# Fitting a helical minibinder to the sheet of a thioesterase domain

A phenylalanine sat on the face of a beta sheet in a thioesterase domain-containing protein from Mobiluncus, its aromatic ring surrounded by smaller hydrophobic residues, threonines and glutamines. That patch was the target site for a 68-residue minibinder. Structures and outcomes alike were computed by comparing predicted interfaces, and nothing was measured.

Target sequence: MNTKPTVGNIGETTTAKAGETRETAKAGEAGTKLGIEIRDITAESAEATMPVVGNRQPYGLLHGGATALLAEHTASVAAGAWAATHGMAAVGANLTITHVRPAQSGTVRCTAQAQHLGRRTAVYAFQVVSETSGKLISFGSVSCQLVAKNPDGAS

Starting binder: DEEEEEDYEEFLPAMRAAVRQAARQGNKDQIKALMYIFKQYAKELKDPELRRRAKKAYEEIFGPYENQ

The two are predicted to dock like this:
């Protein structure tokens, strides 16, 4: 039993910082719709996967916009971890993506790696590869701004 | 080997275009990210000749930015 109290099943929820998990969960709602699974989250890096099935553009290839959402989400969870160490939140500011290869099936994997972790901004490089072929599908960067959280009941 | 070279010939022009766009926009953070991405790609190359070509290309593309 992983007994981080309150979050054994719900260990992170006893932080009662449900606001924190709610912010992550809202970013996760879109990711959940696309089947995105995140792992190995640190402020310096994160990794996520996404199926091609369910995320195809009208002609049957992985939708470039779904790949962009995967990249944004992967970087944003790392940026969120960084921002949280300073009591702040992270919001996306810029996404640049270059697509170099289509994906027709299987799973794609995004890795995001910090290039700058600052008080006002966090910047991540990302690469998306096919898990089937190991080949690069897309690459680019995500910049996030660190912003003050709005405390519950303060507005 | 031939497949790896074909991949490289697709990657390199895309990377050059991405760098030109980042440079026109003055986006130094993107340039740093592209440097990292190029290095990661080059590390995965199995063919020693492609690695040598990639190292040369990296220096040509990113040499102006290495002091940042």
């Amino acid at each position: 039993m992983n007994t981080k109290p309150t979050v054994g099943n719900i260990g992170e929820t006893t932080t009662a910082k449900a606001g924190e998990t709610r912010e992550t969960a809202k970013a996760g709602e879109a990711g959940t719709k696309l089947g995105i699974e995140i792992r190995d989250i640190t402020a310096e890096s994160a990794e996520a996967t996404m199926p091609v099935v369910g995320n195809r553009q009208p002609y049957g290839l992985l939708h470039g916009g779904a790949t962009a959402l995967l990249a944004e989400h992967t970087a944003s969870v790392a940026a969120g971890a960084w921002a949280a160490t300073h009591g702040m939140a992270a919001v996306g500011a810029n996404l640049t993506i270059t697509h170099v290869r289509p994906a027709q099936s299987g799973t794609v994997r995004c890795t995001a790696q910090a290039q700058h972790l600052g008080r006002r901004t966090a910047v991540y490089a990302f690469q998306v590869v096919s898990e089937t072929s190991g080949k690069l599908i897309s690459f680019g960067s995500v910049s996030c701004q660190l912003v003050a959280k709005n405390p519950d009941g303060a507005s | 080997d031939e497949e790896e070279e074909e991949d490289y010939e697709e990657f390199l022009p895309a990377m050059r275009a991405a760098v030109r766009q980042a440079a026109r926009q003055g986006n130094k953070d993107q340039i740093k990210a592209l440097m990292y991405i190029f290095k990661q790609y080059a590390k995965e190359l199995k063919d020693p000749e492609l690695r040598r070509r990639a190292k040369k290309a990296y220096e040509e593309i990113f040499g102006p930015y290495e002091n940042q």

The phenylalanine was the target's F139, and the binder's F11, M15, L34 and I37 all gathered around it. Binder helix 2 supplied most of the interface, lying across the sheet from D29 to Y41, while E3 and D7 formed salt bridges near the binder's N-terminus. Each variant added a single mutation to the best design so far, called the baseline, and was compared with it.

## Around the target's F139 and T96

The first variant changed F to H at position 11 in helix 1, where the phenylalanine had rested against the target's L136 and F139. With the starting design as the baseline, the mutation lowered predicted affinity. The histidine touched the target's V100 and L136 but no longer F139, which suggested that a more polar ring was a poor partner for this hydrophobic patch.

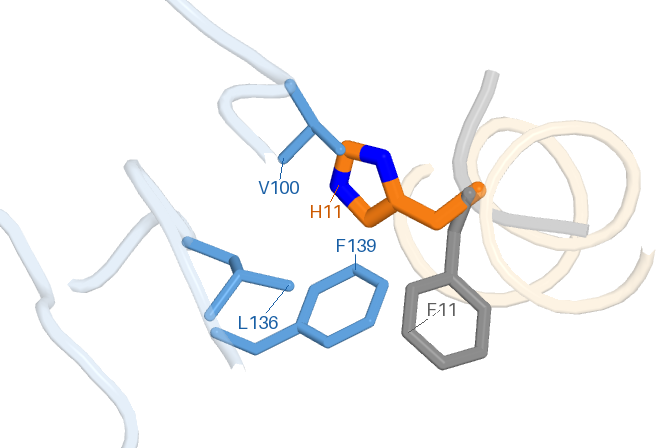
F to H at position 11, with the old side chain in gray, the new one in orange and the target's V100, L136 and F139 in blue. In every panel, a dashed line is a polar contact in that particular model; the text follows the consensus of the predictions, so the two can differ.

Next came Q to E at position 30 in helix 2, where the glutamine had leaned on the target's T96. This variant was a keeper, predicted to bind better, and it became the baseline. The glutamate stayed against T96 and added a hydrogen bond to the target's S141, while the binder's A18 came into contact with target F139. A carboxylate is a strong hydrogen-bond acceptor, so it probably suited this hydroxyl-bearing corner better than an amide did.

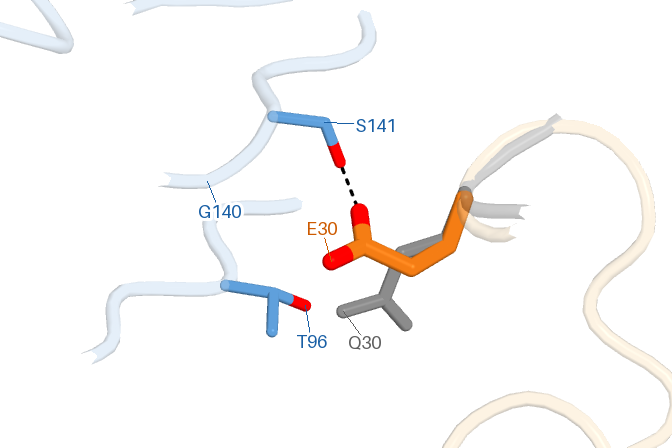
Q to E at position 30, beside the target's T96, G140 and S141.

## The N-terminal loop and the start of helix 2

In the binder's opening loop, E to Q at position 3 neutralized a side chain that had formed a salt bridge with the target's K135. The model said the interface was about as strong as before, so E3 stayed. The glutamine still touched K135 without pairing charges, implying that this peripheral salt bridge had contributed little.

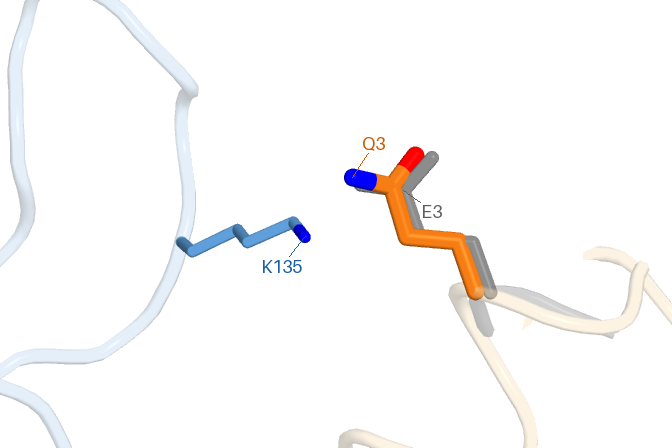
E to Q at position 3, with the target's K135.

D to L at position 29 replaced an aspartate that had sat against the target's V123. Binding was expected to increase over the baseline, and L29 was carried forward along with E30. The leucine touched both V123 and H116 on the target. Nearby, binder E30 gained a hydrogen bond to target T96 and binder Q40 settled against target Q127, although binder K32 lost its packing against target Q115. The likely benefit was that a hydrophobic side chain now covered the valine, where a charge had been costly to shield from water.

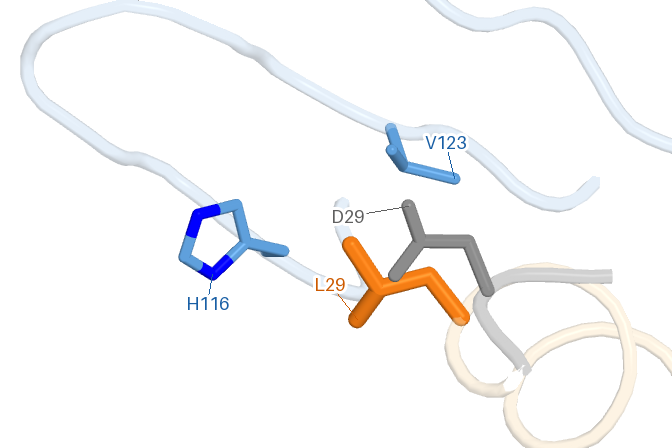
D to L at position 29, next to the target's H116 and V123.

## The binder's aromatic residues and helix 3

Y to W at position 36 enlarged a helix 2 ring that had lain across the target's Q113, Q115 and A125. Predicted binding came out about equal to the baseline, and the tyrosine was retained. Tryptophan kept those partners and also reached the target's Q127. Either ring apparently covered this stretch of sheet well enough.

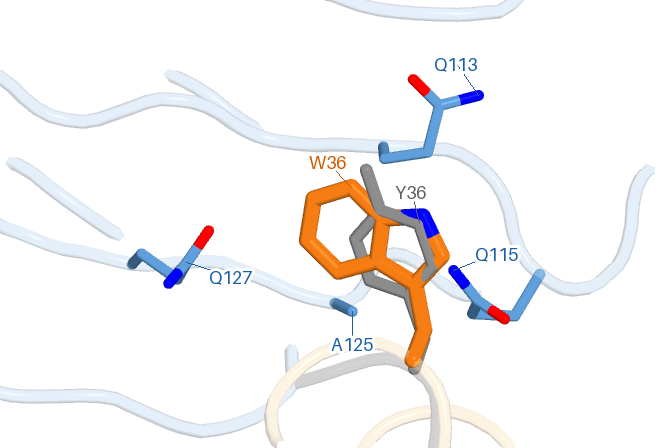
Y to W at position 36, with the target's Q113, Q115, A125 and Q127.

Back in helix 1, F to L at position 11 removed the ring that had contacted the target's L136 and F139. The mutation kept computed affinity at baseline and was not adopted. Leucine let go of L136 but held on to F139, the reverse of what histidine had done. Together, the two variants suggested that hydrophobic contact with F139 mattered more here than aromaticity.

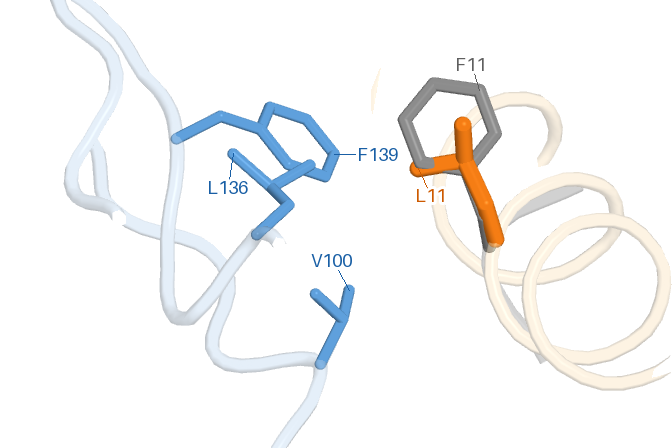
F to L at position 11, near the target's V100, L136 and F139.

A to E at position 57 put a charge on helix 3, where the alanine had made no lasting contact with the target. The prediction was no gain and no loss, so the baseline stood. The glutamate did not engage the target either. A salt bridge appeared between binder D7 and target K135, with no evident benefit.

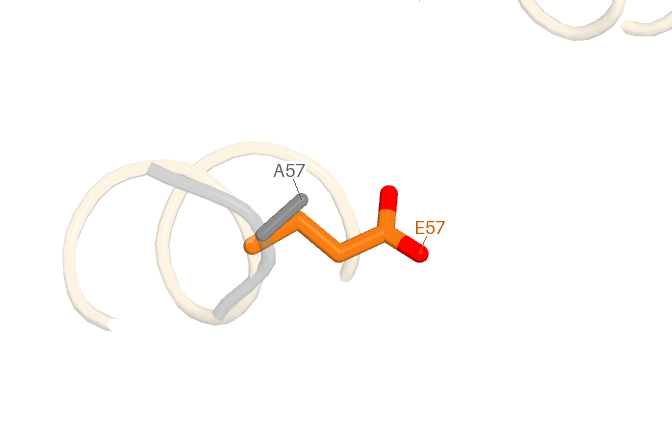
A to E at position 57, with no target residue close enough to be drawn.

## The N-terminal half of helix 2

E to M at position 30 replaced the glutamate that had both touched and hydrogen-bonded to the target's T96. The model said this weakened the interface, and E30 was kept. Methionine still lay against T96, but the hydrogen bond was gone. With glutamine and methionine both behind glutamate, the position seemed to reward a strong acceptor for the target's hydroxyl groups over contact alone.

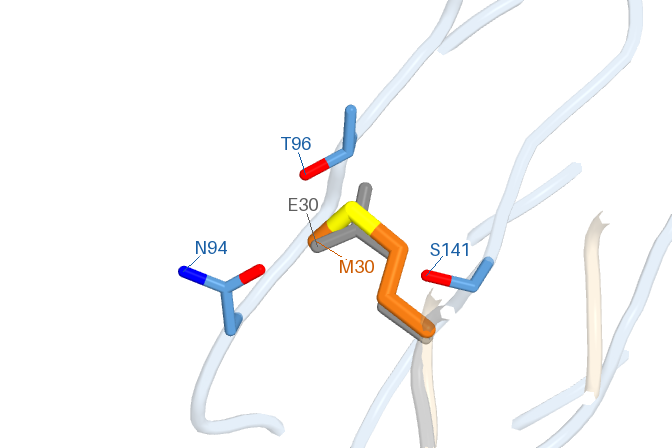
E to M at position 30, with the target's N94, T96 and S141.

One turn along, L to M at position 34 altered a side chain that had pressed against the target's F139. Binding was expected to stay level with the baseline, which kept its leucine. Methionine maintained that contact and extended to the target's G140. One medium-sized hydrophobic residue appeared to serve as well as the other.

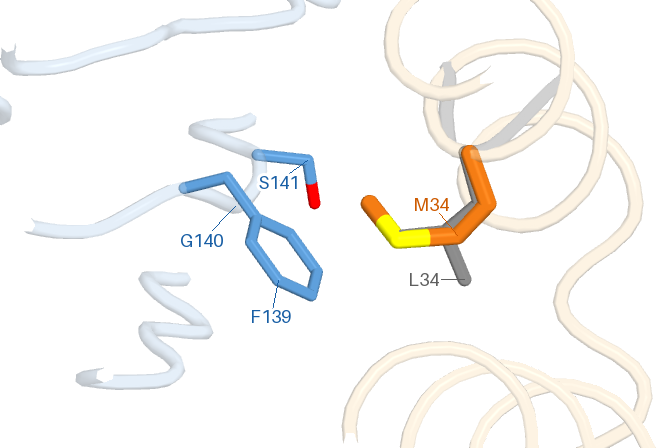
L to M at position 34, beside the target's F139, G140 and S141.

L to Q at position 29 put an amide where leucine had met the target's H116 and V123. Predicted binding came out weaker than for the baseline, so L29 remained. Glutamine kept V123 but lost H116. Binder E30 also switched its hydrogen bond from the target's T96 to S141, and binder Q40 parted from target Q127. This largely undid the changes that had arrived with leucine, supporting the idea that the spot favored a hydrophobic residue and that merely removing the charge was not enough.

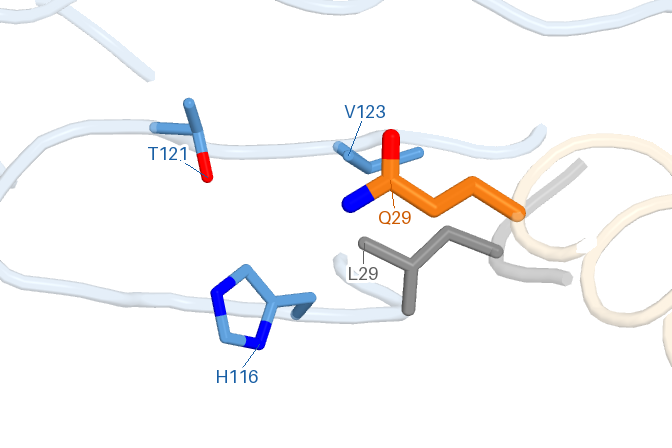
L to Q at position 29, with the target's H116, T121 and V123.

## The rim of the interface and the N-terminus

Farther along helix 2, Y to W at position 41 swapped out a tyrosine that had rested on the target's L136. The mutation left predicted affinity at baseline and was set aside. Tryptophan only grazed the target's Q127 and L136. Meanwhile, binder E3 and E10 formed salt bridges with target K135 and R101, respectively, and binder D7 touched K135. The contacts did not reveal whether these offset a loss or none of the changes mattered much.

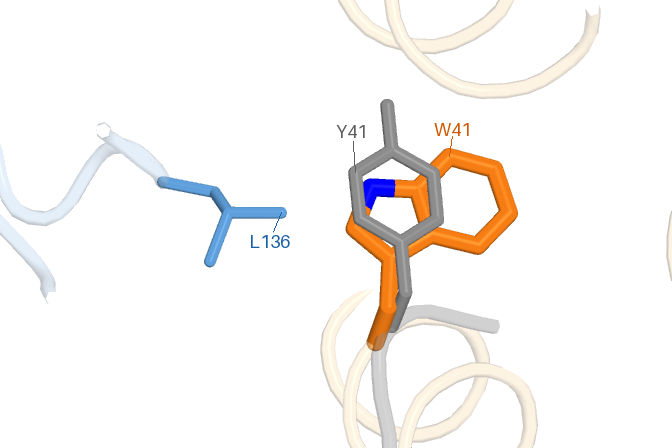
Y to W at position 41, near the target's L136.

D to Q at position 1 changed the tip of the binder, which had no stable partner on the target. This variant brought neither gain nor loss in predicted binding, and D1 stayed. The glutamine found no partner either, as would be expected of a residue outside the interface.

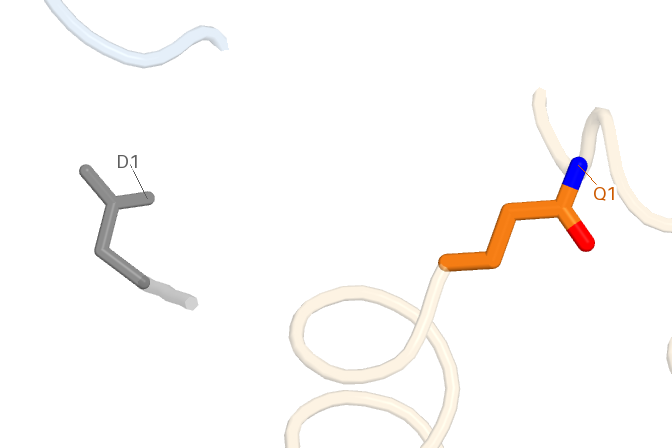
D to Q at position 1, with the old binder laid onto the new pose and no target residue close enough to be drawn.

## Helix 2 and the target's glutamines

Y to Q at position 36 exchanged the ring spanning the target's Q113, Q115 and A125 for a flexible amide. The model said this weakened the interface greatly, and the variant was dropped. The new glutamine touched only Q115. It probably lacked the broad, flat surface that had let tyrosine and tryptophan cover the small A125 and its neighbors.

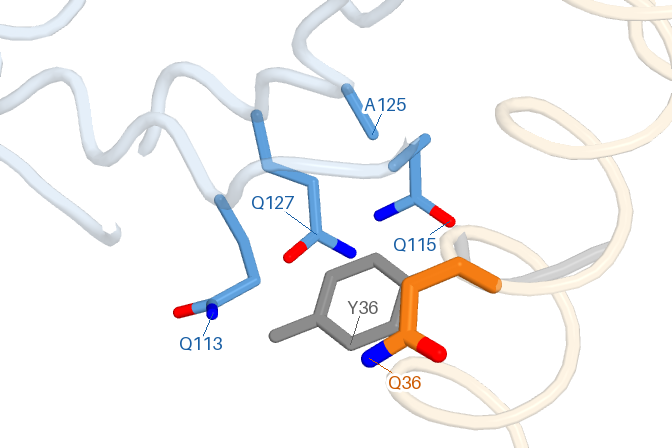
Y to Q at position 36, with the target's Q113, Q115, A125 and Q127.

Q to L at position 40 replaced a glutamine that had lain alongside the target's Q127. Binding was expected to hold level, and the baseline did not change. Leucine made the same contact, while binder E3 gained a salt bridge to target K135 and binder D7 also touched that lysine. The contact at position 40 did not seem to depend on polarity.

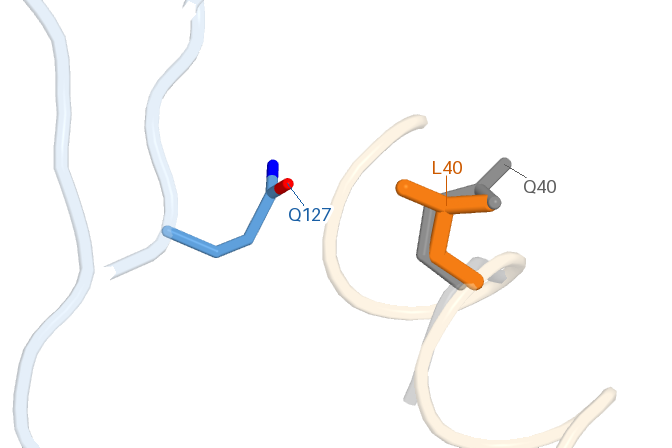
Q to L at position 40, beside the target's Q127.

K to D at position 32 reversed the charge of a residue that had hydrogen-bonded to the backbone of the target's Q115. Computed binding came out weaker than for the baseline, so the lysine was kept. Aspartate lost the bond and made only glancing contact with Q115. It was probably too short, and a carboxylate cannot donate a hydrogen bond as lysine can.

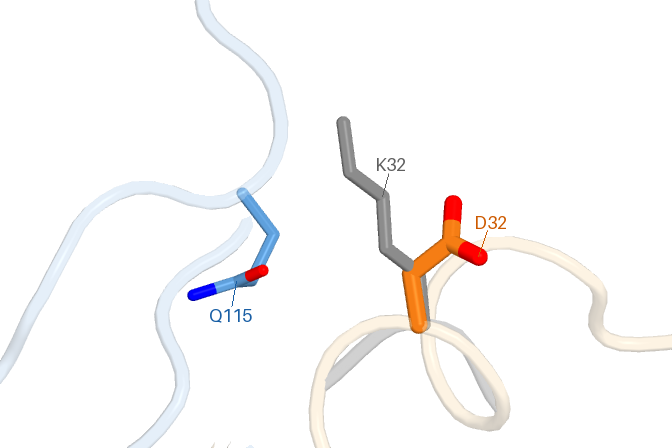
K to D at position 32, with the target's Q115.

Y to T at position 36 put a small, branched side chain in place of the ring over the target's Q113, Q115 and A125. Against the baseline, the mutation lowered predicted affinity and was not carried forward. Threonine touched and hydrogen-bonded to Q115 but missed Q113 and A125. Binder A33 also met target Q115, while binder Q40 lost target Q127. The new hydrogen bond may explain why the setback was smaller than with glutamine, but it apparently could not replace the ring's coverage.

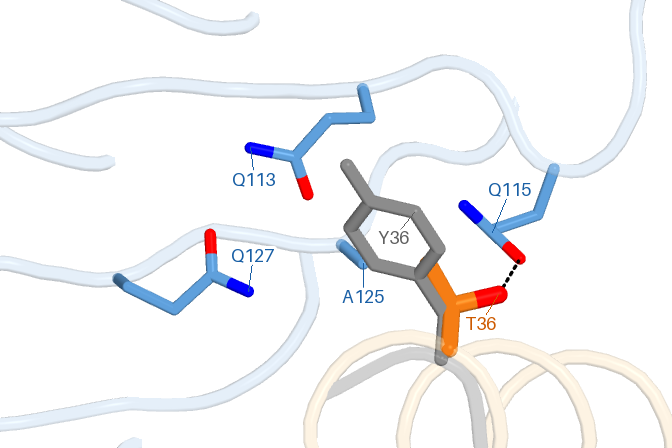
Y to T at position 36, near the target's Q113, Q115, A125 and Q127.

I to N at position 37 brought a polar group to the center of the interface, where isoleucine had nestled among the target's A125, Q127, F139 and G140. The variant was predicted to bind neither better nor worse, and I37 stayed. Asparagine lost A125 but still touched Q127 and F139, and it formed hydrogen bonds to Q127 and the backbone of G140. Binder D7 also gained a salt bridge to target K135. The new hydrogen bonds plausibly made up for the lost hydrophobic contact.

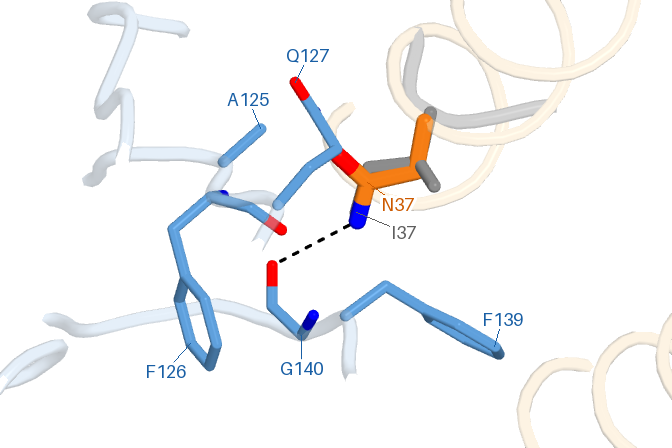
I to N at position 37, with the target's A125, F126, Q127, F139 and G140.

## The interface as a whole

The best design carried two mutations, Q to E at position 30 and D to L at position 29. It was predicted to bind far better than the starting design, and its interface was modelled with confidence.

Final binder: DEEEEEDYEEFLPAMRAAVRQAARQGNKLEIKALMYIFKQYAKELKDPELRRRAKKAYEEIFGPYENQ

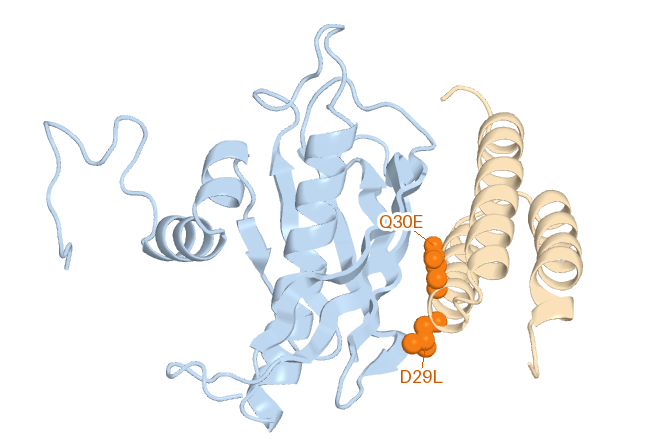
The whole final complex, with the target in pale blue, the binder in pale orange and the side chains that differ from the start as orange spheres.

The predictions favored a helix laid across the sheet, with its side chains matched to the local chemistry. Binder position 29 did best with a hydrophobic residue against the target's H116 and V123, and position 30 with a carboxylate near the target's T96 and S141. Position 32 favored lysine, a long donor able to reach the backbone of target Q115. Position 36 called for a large aromatic ring, either tyrosine or tryptophan, over the target's Q113, Q115 and A125.

Around the target's F139, the predictions favored hydrophobic contact but allowed some choice: phenylalanine or leucine at binder position 11, and leucine or methionine at 34. Position 37 even accepted an asparagine that found hydrogen-bond partners. The binder's M15 and A33 also belonged to the interface but were never varied. The mutations at binder positions 1, 3, 40, 41 and 57 made little predicted difference, and salt bridges to the target's K135 came and went without clear effect.

The choices to avoid, according to the predictions, were histidine at binder position 11, a polar or acidic residue at 29, a side chain without a strong acceptor at 30, a short acid at 32 and, above all, the loss of the aromatic ring at 36.